# Side-chain swaps in a minibinder against a bacterial flavodoxin family protein

The target, a bacterial flavodoxin family protein: MKTLVIVSHPYPEQSIATKALQQIAEKTVDATVRNLEALYGSDINGFDVAAEQKAAEAADRIVFLFPVHWFNLTPMLKAYLNRVWTYGWAFGPNGIALKDKEMQIVVTAGANEFTYSEEGIIRSTMAEVLSPMKASALYIGMKYNQPLAFYEAMGATGETISFLQKTFAERLDMSLGSVIQE

The starting design, a 71-residue minibinder: NAYGFTPEQEKAVEAELKKQYKKFKKAKTYEEKYEVAHQARKALFKIALKKKLDGEQFFYVEKRNIKRLAQ

Predicted complex (target, then binder):
Amino acid sequence: MKTLVIVSHPYPEQSIATKALQQIAEKTVDATVRNLEALYGSDINGFDVAAEQKAAEAADRIVFLFPVHWFNLTPMLKAYLNRVWTYGWAFGPNGIALKDKEMQIVVTAGANEFTYSEEGIIRSTMAEVLSPMKASALYIGMKYNQPLAFYEAMGATGETISFLQKTFAERLDMSLGSVIQE
Amino acid sequence: NAYGFTPEQEKAVEAELKKQYKKFKKAKTYEEKYEVAHQARKALFKIALKKKLDGEQFFYVEKRNIKRLAQ
Repeated sequence: MKTLVIVSHPYPEQSIATKALQQIAEKTVDATVRNLEALYGSDINGFDVAAEQKAAEAADRIVFLFPVHWFNLTPMLKAYLNRVWTYGWAFGPNGIALKDKEMQIVVTAGANEFTYSEEGIIRSTMAEVLSPMKASALYIGMKYNQPLAFYEAMGATGETISFLQKTFAERLDMSLGSVIQE
Repeated sequence: NAYGFTPEQEKAVEAELKKQYKKFKKAKTYEEKYEVAHQARKALFKIALKKKLDGEQFFYVEKRNIKRLAQ
């Protein structure tokens, strides 16, 4: 089983938790890591579409690893979807390249989980915040796994970082179809 | 029990969730509720370490905590 891990974090010096999780993906057998800022900087027009599509086609599961800044995708991750997941490839006539693959969201957030609740200040759960990604997955025939969300990531220390890494490693080790669907 | 909790794990988790919910109900301001939730997560993490929950089990416990607070 092959996993593609797309990593995006716009601020390298603020990416401690994301980097720690990326390191786990880099050590995972049959996982390929593509960090969008490492490959393309901040150039939303610079994607090697053929290479990205080839990497996605080879995978059974696509993981997106990113911080939820402003309750949304990073700029490069949004651009990746717009520029790589194209008409006639991802959707539209004969656009079945991603059909039946799994999408796995893995996010970090600075606030605690209470913020992401009906009682919290945004009055929305993380599942609701991520619903555009769920919609995108279902629209193009992907399976949408229950997301992993790592709250209070900015202050994470050694033991907490190790636990986040173990949790992600466990999710990456799960068989296709064994993760609870969202 | 899709996550494989033992009775001992479930008892410890449920006891802590009840304790934290009582503290949450006493909190009046948003800031107080936020702090109770922050401390609840720390307490649940300590239980996860002590009772040897795996990461999927702890992820589920966090979701249970937040779902309960919405009630």

The site ran from a target loop bearing Asn112, Glu113, Phe114 and Glu119, across a strand containing Leu148, to a helix presenting Phe163, Glu170 and Arg171. The binder had three helices. The first two gathered around target Phe114, while the third reached across the strand to the target helix.

All structures and outcomes here were computed, and none was measured in the laboratory. Each variant was made from, and compared with, the best design so far, called the incumbent.

1. Tyr30Gln was combined with Gly55Tyr. Binder Tyr30, in helix 2, had rested on target Phe114, Gly120 and Ile121, and Gly55, in helix 3, had made a backbone hydrogen bond to target Glu170. Predicted affinity decreased sharply, and the binder could not be placed reliably. Either the loss of a ring or crowding at the former glycine could have been responsible.

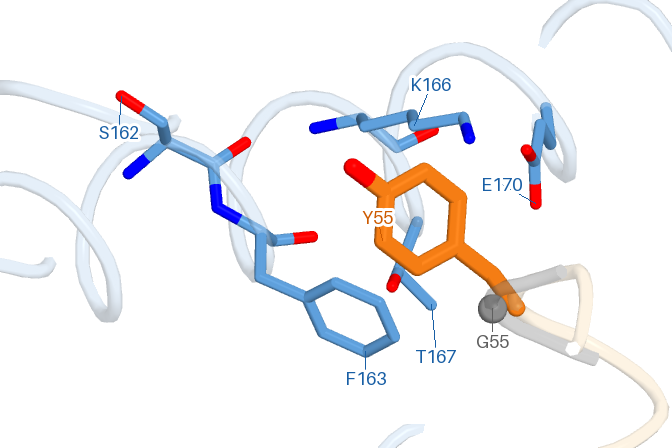
Gly55Tyr overlaid on the incumbent's pose, with the old residue gray, the new one orange, and target residues including Phe163, Lys166 and Glu170 blue. In every panel, a dashed line is a polar contact in that particular model; the text counts only contacts that most of the models share.

2. Phe59Gln replaced a helix 3 ring that lay against target Gln146 and Leu148. The variant was a poorer predicted binder. No dependable pose emerged, but the amide may have covered the leucine less well in this setting.

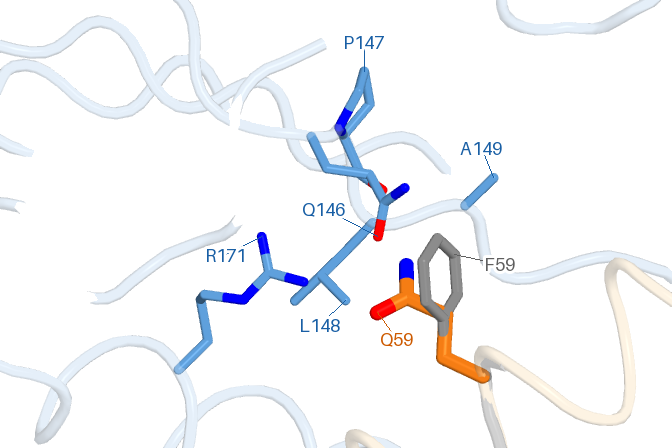
Phe59Gln overlaid on the incumbent's pose, beside target Gln146, Leu148 and Ala149.

3. Phe24Tyr added a hydroxyl to a helix 1 ring that touched target Phe114 and Glu119. The variant underperformed in silico. Its placement was uncertain, leaving no contacts to explain the cost of so small a change.

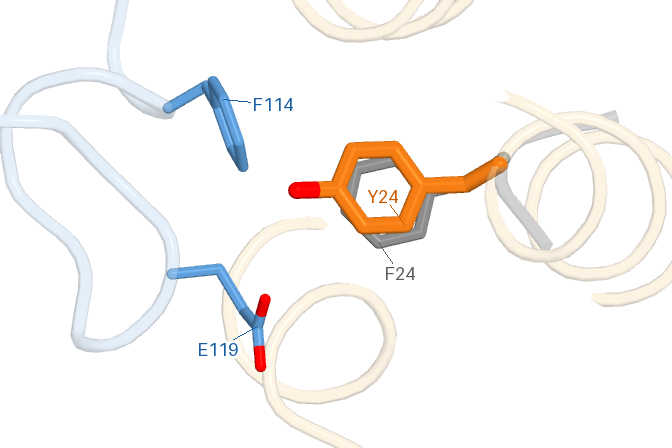
Phe24Tyr overlaid on the incumbent's pose, near target Phe114 and Glu119.

4. Glu56Tyr exchanged a helix 3 acid that formed a salt bridge with target Arg171 and leaned on Met174. The swap was expected to hurt greatly. The complex was poorly defined, plausibly because a neutral ring could not replace the charge pair.

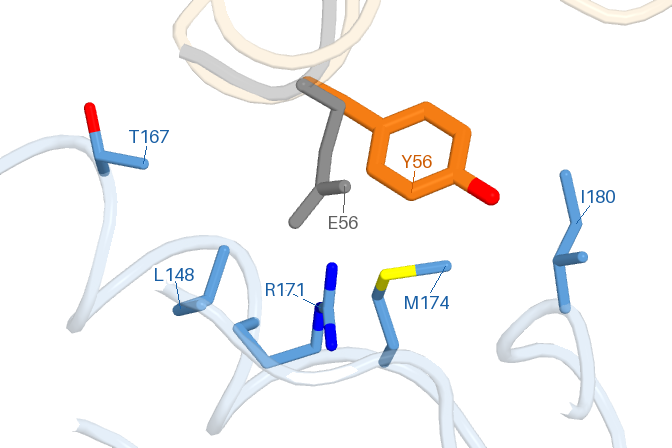
Glu56Tyr superimposed on the incumbent's pose, with target Arg171 and Met174.

5. Leu49Lys and Glu62His came together. Binder Leu49, in helix 2, had only grazed target Glu159 and Phe163, while Glu62, in helix 3, sat near the like charge of target Glu113. The pair was inferior by the score and gave no trustworthy pose. Any relief of repulsion was apparently outweighed.

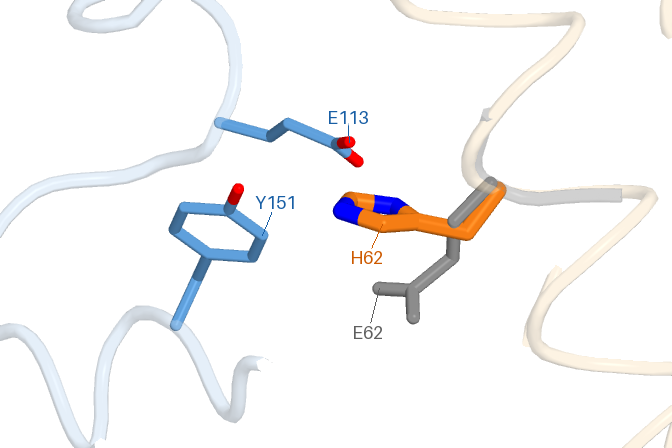
Glu62His superimposed on the incumbent's pose, facing target Glu113 and Tyr151.

6. Asp54Leu removed a binder loop acid close to target Glu170, and Glu56Trp removed the partner of target Arg171. Predicted affinity fell steeply. No reliable contacts could be read, though the lost salt bridge was a reasonable suspect, given variant 4.

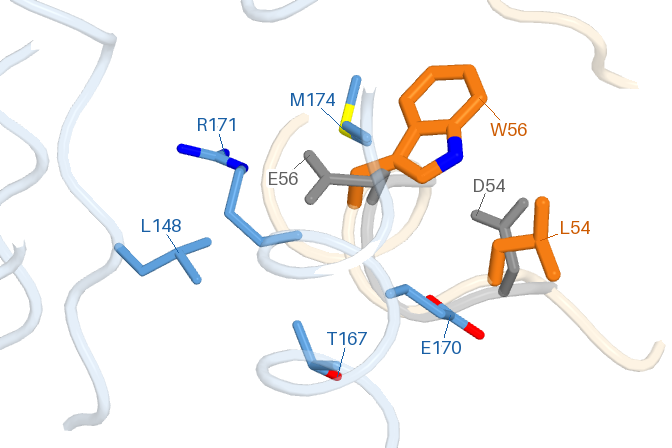
Asp54Leu and Glu56Trp overlaid on the incumbent's pose, near target Glu170 and Arg171.

7. Glu56Asp shortened the acid paired with target Arg171, and Ile66Val trimmed a helix 3 side chain lying against target Glu113. This variant was a far poorer predicted binder, without a settled pose. Aspartate may have lacked the reach for the salt bridge, but reduced packing by valine could also have mattered.

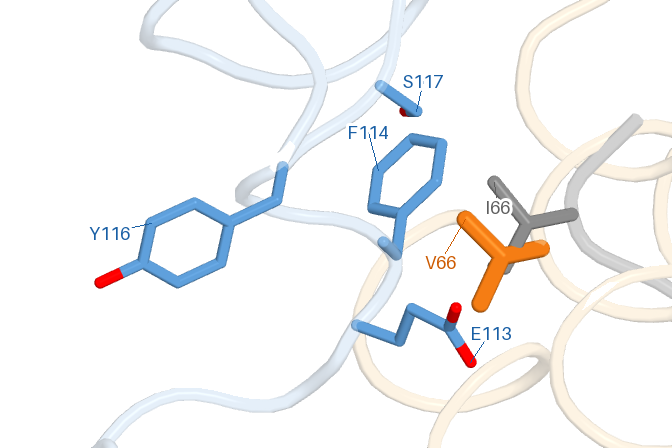
Ile66Val overlaid on the incumbent's pose, beside target Glu113, Phe114 and Ser117.

8. Glu62His, now alone, replaced the binder acid next to target Glu113. Predicted affinity decreased, and the binding geometry was unresolved. Removing the like charge was thus insufficient, perhaps because an imidazole ring fitted poorly there.

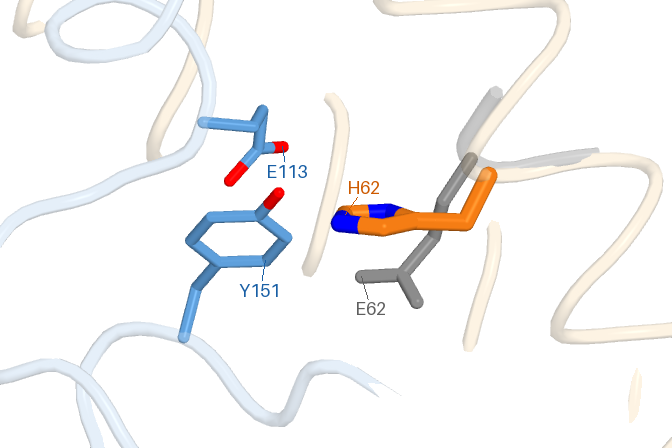
Glu62His with target Glu113 and Tyr151.

9. Leu53Ser altered a binder loop residue that had only brushed target Phe163. The variant underperformed in silico and could not be positioned with confidence. So faint a contact hardly explained the loss, although leucine may have supported the binder's own loop.

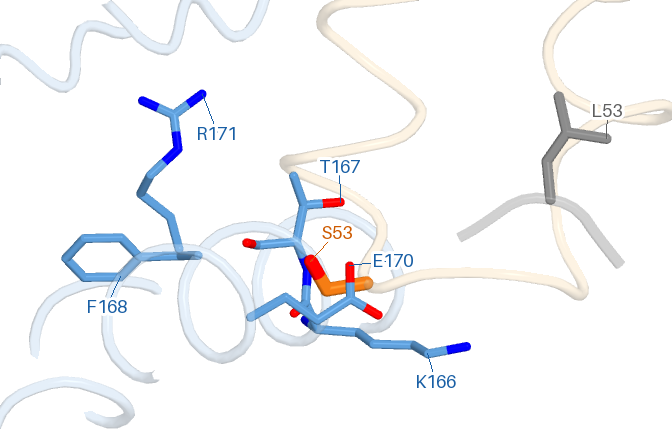
Leu53Ser superimposed on the incumbent's pose, near target Lys166 and Glu170.

10. Tyr34His changed a helix 2 residue that lay against target Asn112 and Phe114 and hydrogen-bonded to the former through its backbone. The result was far inferior by the score. No credible pose was obtained, and histidine may have lost the tyrosine's packing without supplying a suitable polar contact.

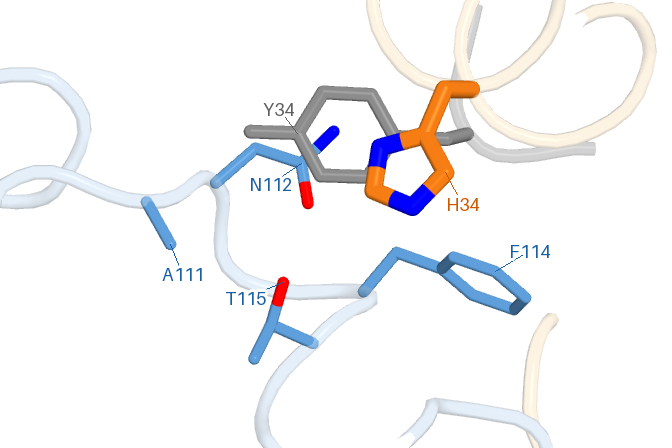
Tyr34His overlaid on the incumbent's pose, beside target Asn112 and Phe114.

11. Asp54Thr put a small neutral residue in place of the loop acid near target Glu170. Predicted affinity increased, and the variant replaced the starting design as the incumbent. Thr54 itself only skimmed target Phe163, Lys166 and Glu170, so relief of charge repulsion was the likely benefit. Elsewhere, the backbone of binder Leu53 gained a hydrogen bond to target Lys166, binder Phe45 reached target Glu159, and binder Ile66 met target Phe114.

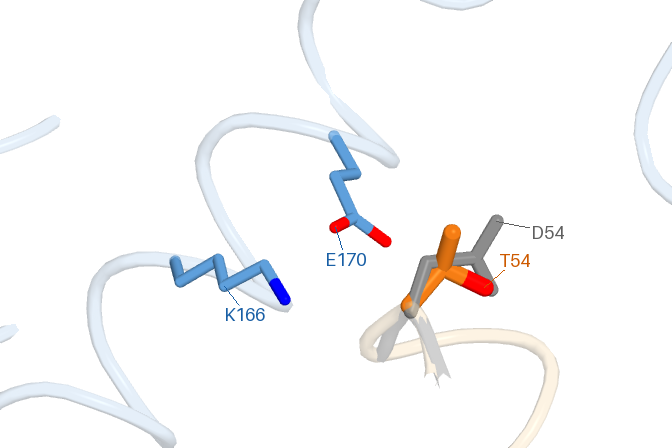
Asp54Thr with target Lys166 and Glu170.

12. Tyr34Asn was paired with Glu62Thr. In the incumbent, the tyrosine hydrogen-bonded to target Asn112 and touched Phe114, and the glutamate still faced target Glu113. The variant outperformed the incumbent in silico, and both swaps were kept. Asn34 hydrogen-bonded to target Asn112 and retained contact with Phe114, while Thr62 hydrogen-bonded to target Glu113. Binder Tyr3 and Tyr30 gained hydrogen bonds to target Gln146 and the Ile121 backbone, respectively. Compact polar groups may have fitted where histidines had not, though neither swap could be credited alone.

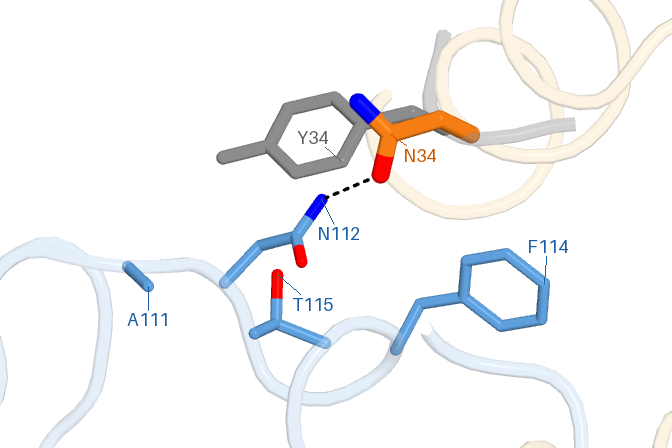
Tyr34Asn beside target Asn112 and Phe114.

13. Phe45Ser removed a helix 2 ring that rested on target Glu159 and Phe163. The change was expected to hurt severely, and it left the pose in doubt. Serine was presumably too small and polar to cover the target's aromatic ring.

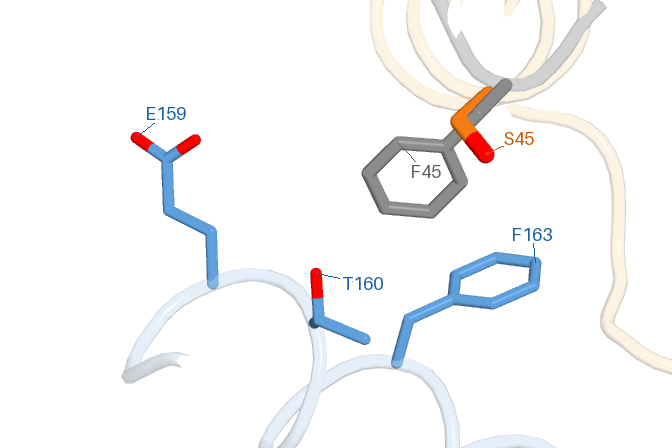
Phe45Ser opposite target Glu159, Thr160 and Phe163.

14. Lys33Phe and Lys63His replaced two binder lysines. The first, in helix 2, had lain against target Phe114. The second, in helix 3, had a hydrogen bond to target Gln146 and a salt bridge to Glu182. Predicted affinity decreased greatly. Phe33 still touched target Phe114, but His63 bonded to target Glu113 in place of the former partners. Binder Ala2 lost target Ile180, binder Tyr3 lost its bond to target Gln146, and binder Tyr30 shifted its hydrogen bond from target Ile121 to Thr115. Disruption of this network probably contributed.

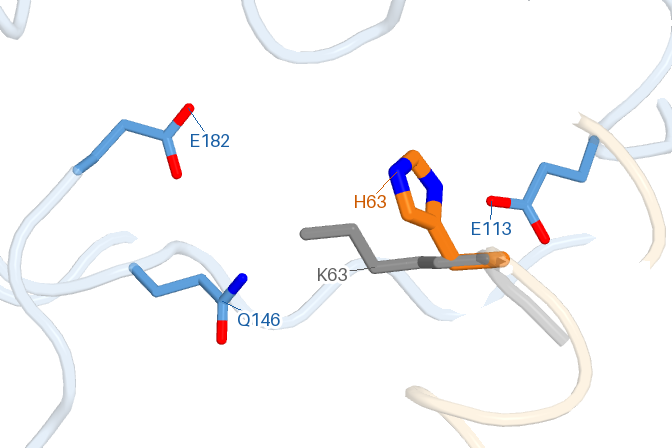
Lys63His among target Glu113, Gln146 and Glu182.

15. Glu56Trp and Lys63Tyr placed rings where the binder had made salt bridges to target Arg171 and Glu182. The variant was a much poorer predicted binder. Trp56 lay against target Met174 and Val179, and Tyr63 against target Glu182, but both bridges vanished, as did hydrogen bonds to target Glu170 and Gln146. Aromatic packing seemed a poor substitute for charge pairing.

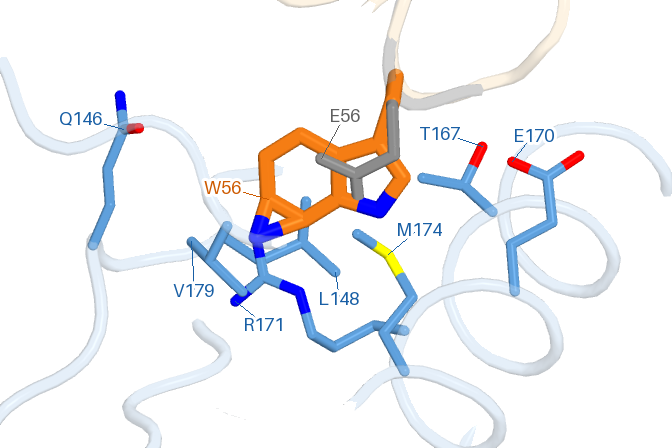
Glu56Trp with target Arg171, Met174 and Val179.

16. Asn34Tyr restored the starting residue in place of an amide that engaged target Asn112 and Phe114, while Phe58Ile replaced a helix 3 ring touching target Phe163. The combination underperformed badly in silico and yielded no reliable pose. Because earlier incumbents had tolerated Tyr34, suspicion fell on the lost Phe58 ring, but that swap was not isolated.

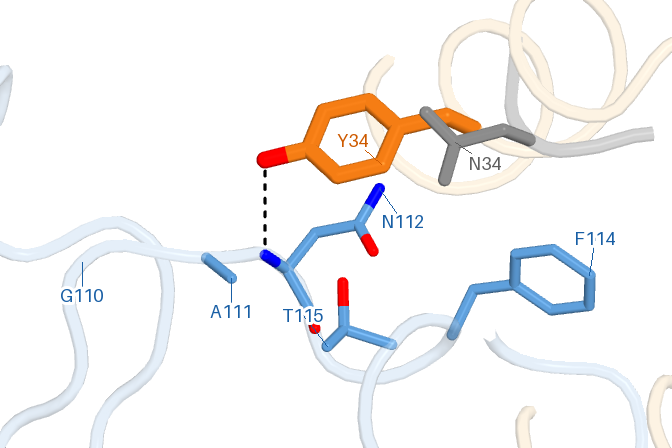
Asn34Tyr near target Asn112 and Phe114.

17. Phe24Tyr and Phe59Gln, previously tried separately, were combined. In the incumbent, the two binder rings touched target Phe114 and Leu148, respectively. The variant was superior by the score and became the incumbent. Both contacts survived, while Tyr24 added a hydrogen bond to target Glu119 and Gln59 added one to the backbone of target Ala149. Binder Ile66 and Ala70 also gained packing against target Ser117 and Glu118. Each swap alone had lowered predicted affinity in the starting design, so the benefit probably depended on their pairing, on the intervening swaps, or on both.

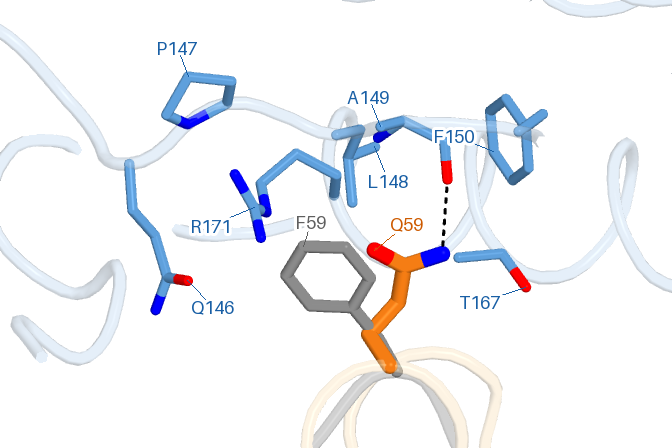
Phe59Gln alongside target Gln146, Leu148 and Ala149.

Variant 17 was the best design overall, carrying Phe24Tyr, Tyr34Asn, Asp54Thr, Phe59Gln and Glu62Thr. It was a far better predicted binder than the start, and its interface was modelled with confidence.

Its sequence: NAYGFTPEQEKAVEAELKKQYKKYKKAKTYEEKNEVAHQARKALFKIALKKKLTGEQFQYVTKRNIKRLAQ

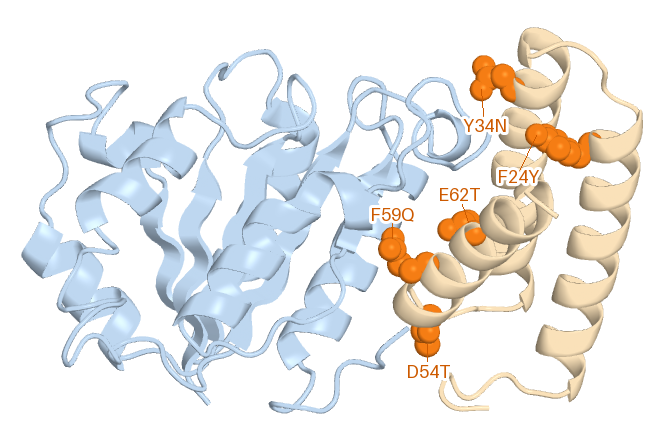
The whole final complex, with the target pale blue, the binder pale orange, and side chains that differ from the start as orange spheres.

The predictions favored nonpolar cover for two target rings. Target Phe114 was surrounded by binder Tyr24, Tyr30, Lys33, Asn34, Ala37, Ile66 and Leu69, and target Phe163 was met by binder Phe45 and Phe58. Around these patches, the preferred designs kept long, charged side chains, with binder Glu56 opposite target Arg171 and binder Lys63 opposite target Glu182.

Near target Glu170 and Glu113, the predictions favored neutral threonines over acids at binder positions 54 and 62, although the Thr62 hydrogen bond was not among the final contacts. Hydrogen-bonding side chains at binder positions 24, 34, 59 and 62 were favored only in combinations. The changes to avoid were serine at 45 or 53, histidine at 34 or 62, rings in place of the salt bridges and, less certainly, bulk at 55 or loss of the rings at 30 and 58.